User: The target, a nuclear transport factor 2 family protein from Actinomycetes, is MDETTAVEDARDGATTPSQVVTGFVAAFGTREAARLAPYLHEDIEFQAYGDAPVHGRDAVLAIWAGVFASMAAVEFRTLNRATNGDLVIEEQVHGLGLPGRPVAPIRNMAVYRVQHGRIIEWRDYTNPEYARTLM
The starting antibody Fv is VH: EVQLVESGPGLVKPSETLSLTCTVSRFTSKHLKWTWIRQPPGKGLEWIGGIYLNGVAHYSSWAKSRVTISVDTSKNQFSLKLSSVTAADTAVYYCARGIMGLLYFNEGLDLWGQGTLVTVSS VL: DIQMTQSPSSLSASVGDRVTITCQSIKSSPSLSVGWYQQKPGKAPKLLIYETSSLQSGVPSRFSGSGSGTDFTLTISSLQPEDFATYYCAGSRFLYPGLTFGQGTKVEIK

Predicted starting complex, target first:
Amino acid sequence: MDETTAVEDARDGATTPSQVVTGFVAAFGTREAARLAPYLHEDIEFQAYGDAPVHGRDAVLAIWAGVFASMAAVEFRTLNRATNGDLVIEEQVHGLGLPGRPVAPIRNMAVYRVQHGRIIEWRDYTNPEYARTLM
Amino acid sequence: EVQLVESGPGLVKPSETLSLTCTVSRFTSKHLKWTWIRQPPGKGLEWIGGIYLNGVAHYSSWAKSRVTISVDTSKNQFSLKLSSVTAADTAVYYCARGIMGLLYFNEGLDLWGQGTLVTVSS
Amino acid sequence: DIQMTQSPSSLSASVGDRVTITCQSIKSSPSLSVGWYQQKPGKAPKLLIYETSSLQSGVPSRFSGSGSGTDFTLTISSLQPEDFATYYCAGSRFLYPGLTFGQGTKVEIK
Repeated sequence: MDETTAVEDARDGATTPSQVVTGFVAAFGTREAARLAPYLHEDIEFQAYGDAPVHGRDAVLAIWAGVFASMAAVEFRTLNRATNGDLVIEEQVHGLGLPGRPVAPIRNMAVYRVQHGRIIEWRDYTNPEYARTLM
Repeated sequence: EVQLVESGPGLVKPSETLSLTCTVSRFTSKHLKWTWIRQPPGKGLEWIGGIYLNGVAHYSSWAKSRVTISVDTSKNQFSLKLSSVTAADTAVYYCARGIMGLLYFNEGLDLWGQGTLVTVSS
Repeated sequence: DIQMTQSPSSLSASVGDRVTITCQSIKSSPSLSVGWYQQKPGKAPKLLIYETSSLQSGVPSRFSGSGSGTDFTLTISSLQPEDFATYYCAGSRFLYPGLTFGQGTKVEIK
């Protein structure tokens, strides 16, 4: 990688938006909502499936605690990433496995805005009916 | 087959804690959502909250400050505690289970207990 | 919590009638899905329909559910004597914990 300039442009101890999102996506594999908390701004806005946004870190963690309790497997992967300043845009696979069922490889697009090392905006784009048919 | 039975005191004094237990004949991995619902006499159904077998609980907005739901898988039981009761908490209380395998939480409550009336009175 | 409003609050019908009950969300929610329940006096509710249109095992095919977005419908194609009861919808959203019942619709003998 010829990114000597990129490495030198990063501040010491600073976490880039891309690095924050990488850690966040990986943390889903733990299936522990508490492991998501360090990546989330307390005032985060989460929006999925065209619903009204959910505000606040505790509310977002409660949602994902329920998802983790329902699933036997959670395997999230990044396929492609683009950045635009503090925005990180990803094509992802949300691998979700119900008890006794194969892991469903649900395609998802996500947008994250990162401020001060924490995600403050998170928008998921997937079709709920498409996701249901895979599960 | 699988049955749910509510148990607990039928009469509770104002300001005290209402405490109920739902005994399940068998917990199964296929039905991970376990739920409390109430129905005041002559009125409609009201969701209180639910719990997963790993202990993660969720509550309606009105219930968050007063309700605790817990589960004891070794006893095949889950429970409801509602603090600081008033006459408005008089209701038939039901336990129910949810259909597993869907990302929708509680819309498919496929098995219900018979219900137990709890009266809040001096 | 999402709010669900049922309509009508009561209706009178004869055996053999087609009966339609509606349930409406006040807020738009594309991921909203609805269950339908039947309750007879002194009895626990019984699940009829889950995921908006899925018929629960053991429920007669004269019951059907449909809808999306904000408007959902339970239809009884030919009302039977055992169908006189109170019906409730219950709404929930994809990924969000929480369930909200409508206020109920009483179906009575005309």
Where do they meet?

Model: The light chain lies against the Y49–D51 loop, V54, I63, V67 and P128. The heavy chain covers the helical stretch A65–S70, plus M71 and M135. Binder residues carry H: or L:, numbered sequentially along each chain, and target residues have no prefix. All structures and binding effects here are computed, not measured. Each mutant is compared with the template, the best design so far.

User: What does H:M100->V/L:P97->F do?

Model: It is predicted to be neutral, so the template stays. In CDR-L3, phenylalanine keeps proline's contact with I63 and adds G66. In CDR-H3, valine grazes S70 and L98, where methionine has no steady partner. The pose shifts, trading some contacts for others.

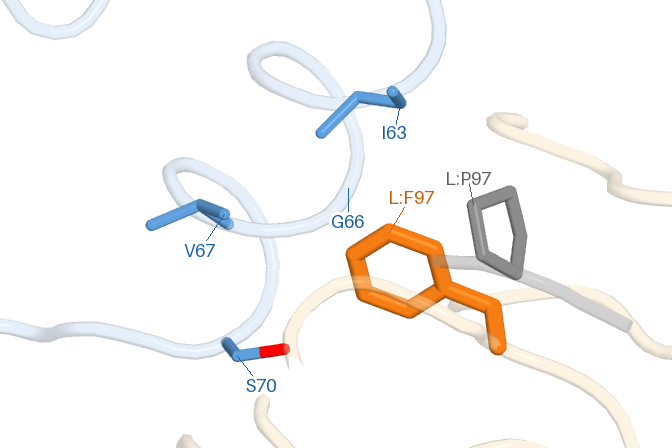
L:P97->F beside I63, G66, V67 and S70, with the old side chain gray, the new one orange and target residues blue. Here and below, any dashes link polar atoms that lie close in one sampled model; a bond that most other predictions lack is treated as absent in the text.

User: And L:P30->R?

Model: This is a far poorer predicted binder. The CDR-L1 proline rests against G50, while the arginine mutant cannot be placed reliably. Nearby D51 might seem to invite a positive charge, but a long, flexible side chain may fit this loop badly.

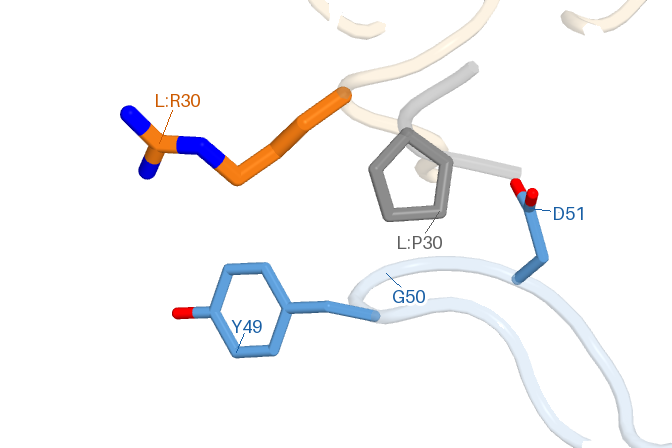
L:P30->R with target Y49, G50 and D51.

User: What about H:S29->R/H:G98->A/H:L103->Q?

Model: The combination is predicted to be beneficial and becomes the template. None of the new side chains has a steady target contact, and H:103 gives up M71 and M135. However, H:H31 in CDR-H1 now hydrogen-bonds to the A69 backbone and touches S70 and P99, while H:L32 leaves S70. The gain may come from reseating that loop, though no single edit can be credited.

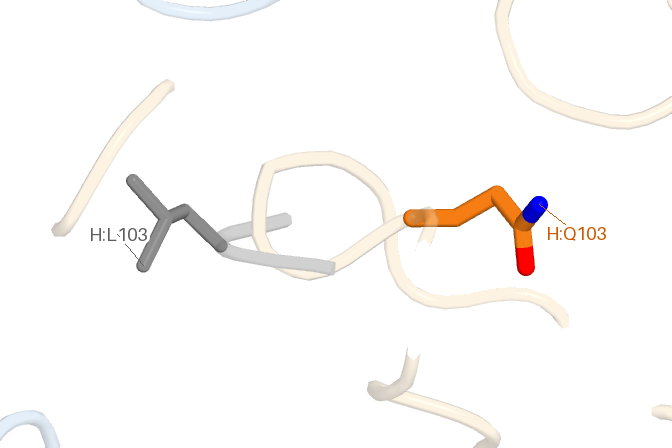
H:L103->Q, with the old binder laid onto the new pose and no target residue close enough to draw.

User: How does H:D110->G fare?

Model: It is expected to help, and it is carried forward. Neither residue at this CDR-H3 position holds the target, but L:F94 gains P128 and R132. Removing a charge and freeing the backbone may let the neighboring loops settle differently.

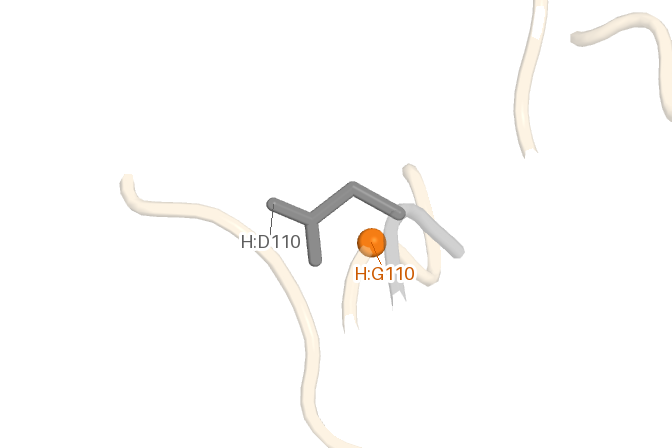
H:D110->G, with no target residue close enough to draw.

User: What happens with H:H31->M/H:L102->F/L:Y96->W?

Model: Together they are predicted to be strongly deleterious. Methionine keeps S70 and P99 but loses A72 and the A69 hydrogen bond. Tryptophan adds F46, A48 and I63 but drops tyrosine's bond to the A52 backbone. Phenylalanine reaches L98 and M135, where leucine only brushes L98. The extra nonpolar contact does not rescue the mutant, and the blame cannot be divided.

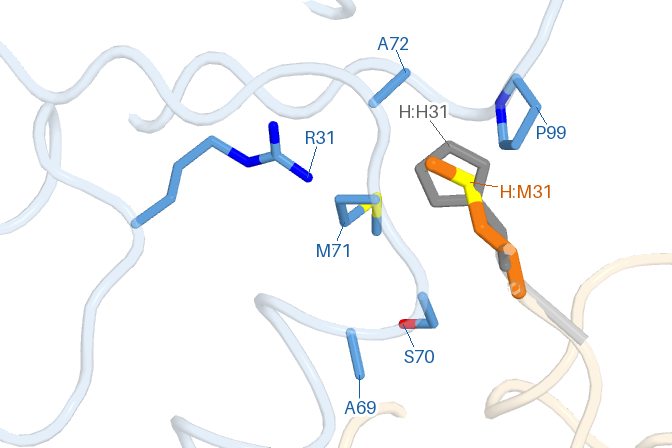
H:H31->M with target R31, A69, S70, M71, A72 and P99.

User: And H:Q103->P?

Model: That is predicted to be harmless, with no gain to keep. Glutamine lies against R132 in the current template, whereas proline meets V67 and M71. The pose moves, H:Y104 finds I106 and T126, and H:H31 loses A72 and its A69 bond. These changes appear to balance.

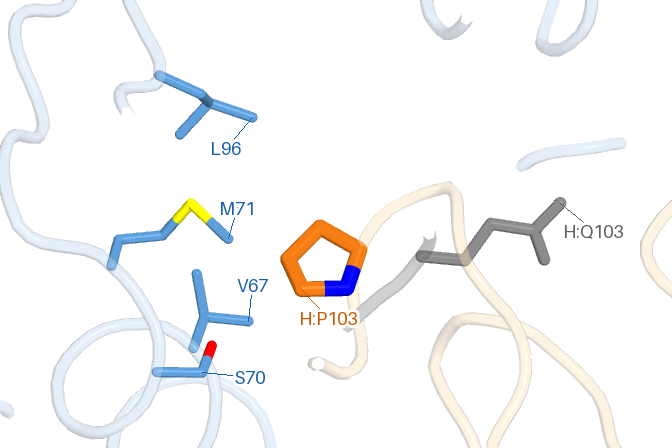
H:Q103->P near V67, S70, M71 and L96, with the old binder laid onto the new pose.

User: What of L:P30->Y/L:Y96->R?

Model: Predicted binding is about unchanged, and the template stands. Arginine preserves both the A52 backbone bond and the V54 contact, so L:96 apparently need not be aromatic. Tyrosine at L:30 keeps G50 and swaps D51 for Y49, suggesting that size alone does not explain arginine's earlier result there. Elsewhere, H:F105 gains A131 and R132 as L:F94 loses Y49 and R132.

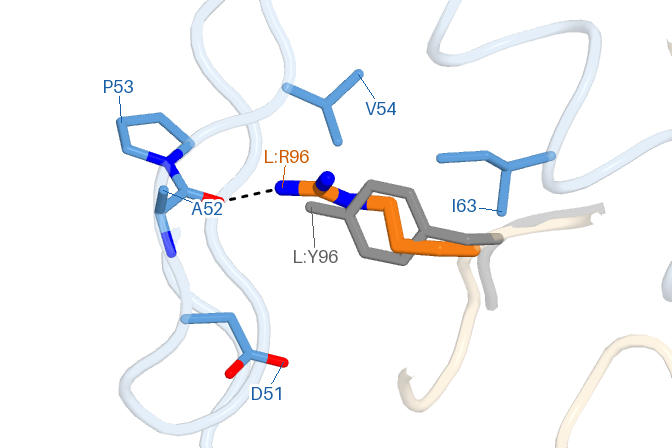
L:Y96->R with target D51, A52, P53, V54 and I63.

User: How about H:H31->V/H:M100->I?

Model: This pair is expected to hurt badly. Valine, like methionine, keeps S70 and P99 while losing A72 and the A69 bond. H:100 has no steady contact before or after, but it could affect loop shape, and L:F94 leaves P128 and R132. Either edit could be responsible.

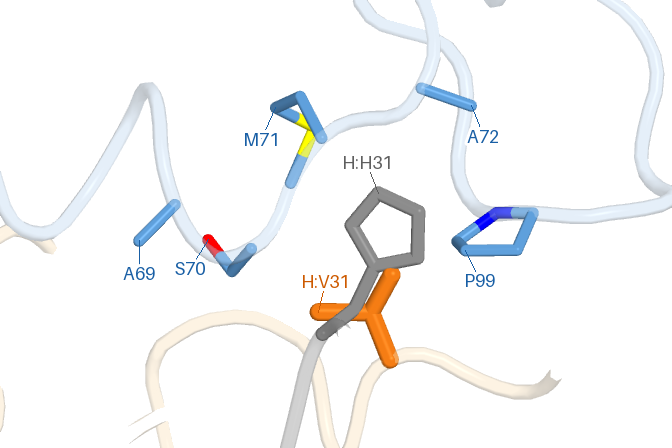
H:H31->V with target A69, S70, M71, A72 and P99.

User: What does H:H31->L do alone?

Model: It is predicted to be neutral and is not adopted. Leucine cannot hydrogen-bond to A69 through its side chain, yet it retains S70, A72 and P99, and H:V56 gains A69. The bond therefore looks dispensable. Reaching A72 may matter more, although the methionine and valine mutants carry other edits, and H:Q103->P loses that contact without a net cost.

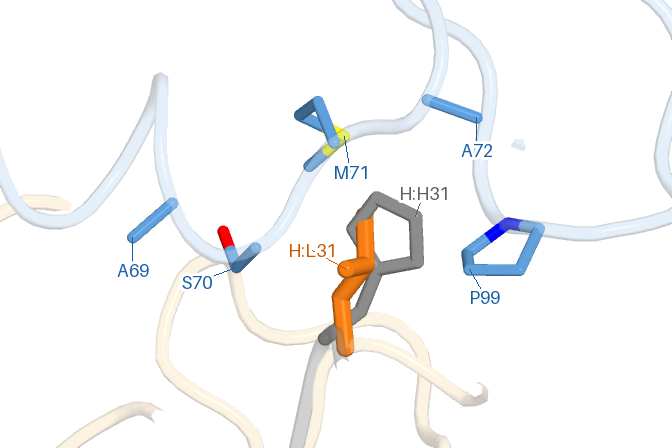
H:H31->L with target A69, S70, M71, A72 and P99.

User: And H:Y52->M/L:L32->N?

Model: The result is a much poorer predicted binder, with no dependable placement on the target. In the template, the CDR-H2 tyrosine covers A69 and S70, and the CDR-L1 leucine just grazes R132. Losing a flat ring against small helix residues is a plausible cause, but asparagine could also disturb CDR-L1.

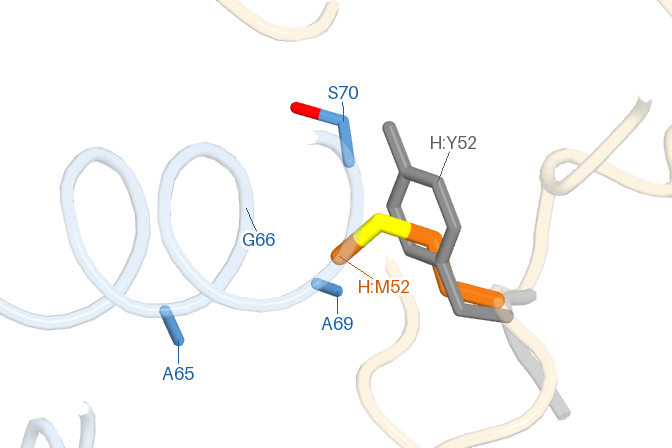
H:Y52->M laid onto the earlier pose, with target A65, G66, A69 and S70.

User: What about H:V56->R?

Model: It is predicted to be very harmful. This CDR-H2 valine sits against A65, and with arginine the complex has no trustworthy arrangement. The small nonpolar patch probably suits a compact side chain better than a long, charged one.

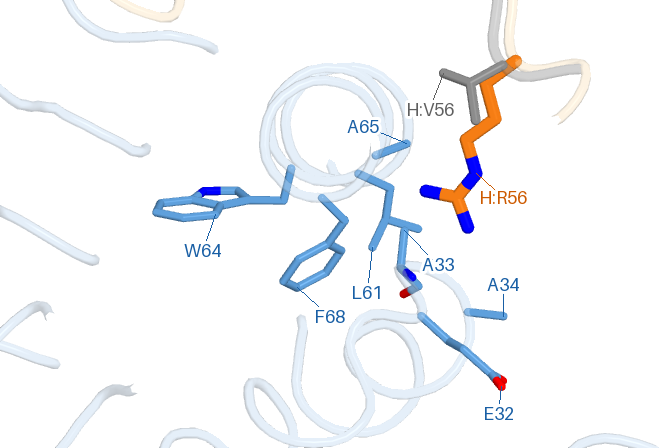
H:V56->R laid onto the earlier pose, with target E32, A33, A34, L61, W64, A65 and F68.

User: What comes of H:A98->G/H:Q103->L/H:G110->D?

Model: These reversions are predicted to be severely deleterious. Leucine exchanges glutamine's R132 contact for A131 and M135, and L:F94 also loses R132. H:98 and H:110 still have no steady partner. Only H:R29 now differs from the start, so it seems unable to sustain the gains without the CDR-H3 edits.

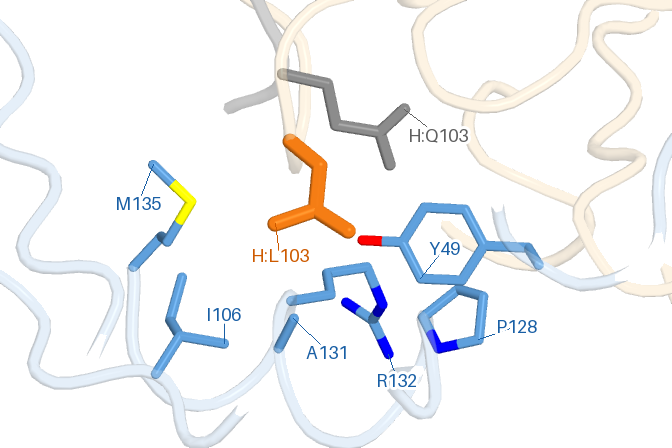
H:Q103->L with target Y49, I106, P128, A131, R132 and M135.

User: And H:F105->Y?

Model: The predicted effect is neutral, leaving the template as it is. This CDR-H3 phenylalanine lies on G66 and V67, whereas tyrosine only skims S70. The contacts do not explain why that loss costs nothing.

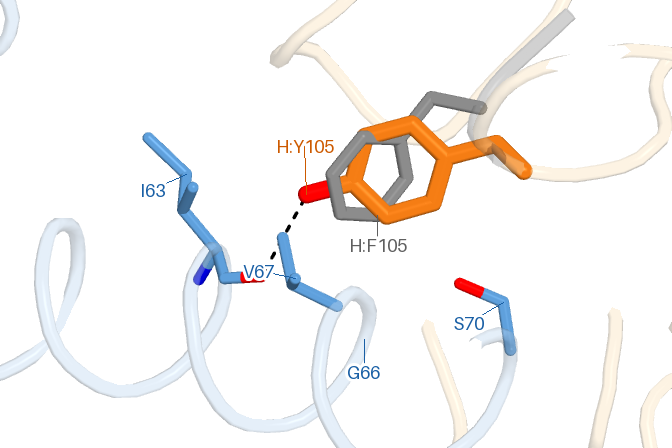
H:F105->Y with target I63, G66, V67 and S70.

User: How does H:K33->P/H:L102->I turn out?

Model: It is a better predicted binder and becomes the template. H:33 has no steady contact either way, and isoleucine loses leucine's faint touch on L98. Around them, H:Q103 gains L98, L:R93 gains D51, and L:F94 trades P128 for M135, while H:Y104 leaves M71 and L:L95 leaves F46. Proline and a beta-branched residue both restrict the backbone, so one or both may act through loop shape.

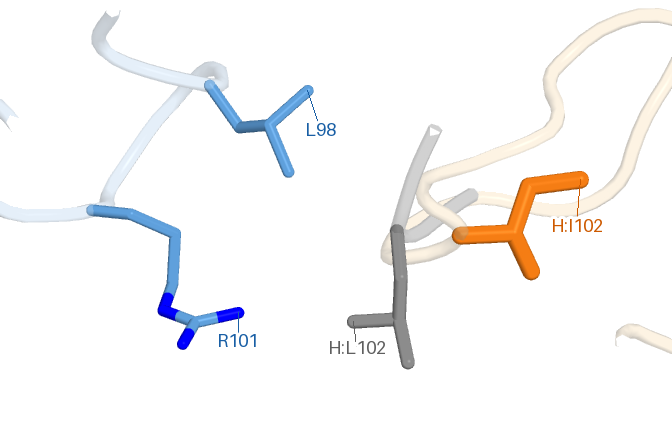
H:L102->I with target L98 and R101.

User: Which design is best overall?

Model: That last template, a far better predicted binder than the start, with a confidently modelled interface. It carries H:S29->R/H:K33->P/H:G98->A/H:L102->I/H:L103->Q/H:D110->G and an unchanged light chain.
Its sequence is VH: EVQLVESGPGLVKPSETLSLTCTVSRFTRKHLPWTWIRQPPGKGLEWIGGIYLNGVAHYSSWAKSRVTISVDTSKNQFSLKLSSVTAADTAVYYCARAIMGIQYFNEGLGLWGQGTLVTVSS VL: DIQMTQSPSSLSASVGDRVTITCQSIKSSPSLSVGWYQQKPGKAPKLLIYETSSLQSGVPSRFSGSGSGTDFTLTISSLQPEDFATYYCAGSRFLYPGLTFGQGTKVEIK

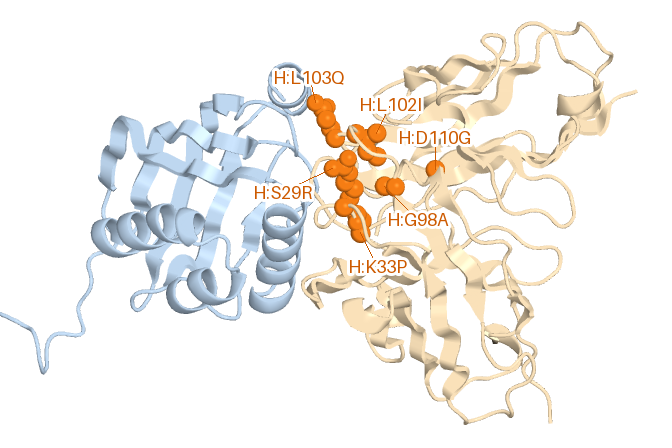
The final complex, with the target pale blue, the binder pale orange and side chains that differ from the start as orange spheres.

User: What does this target want from a binder?

Model: The predictions favor close-fitting side chains along the A62–S70 helix. That means histidine or leucine at H:31, reaching S70, A72 and P99, a compact valine at H:56 on A65, and probably a ring at H:52 over A69 and S70. H:H58 bonds to the A62 backbone, while L:Y96 and L:P97 cover I63.

At D51, the modelled interface uses hydrogen bonds from L:S29 and L:S31, with L:P30 and L:R93 alongside. The aromatic L:F94 spans Y49, A131, R132 and M135, and the polar H:Q103 bonds to the backbone of R132 and M135.

The predicted gains come largely with edits that make little direct contact, so loop shape probably matters too, with glycine favored at H:110. The predictions argue against arginine at L:30 or H:56, against reverting H:98, H:103 and H:110 together, and, less certainly, against methionine or valine at H:31.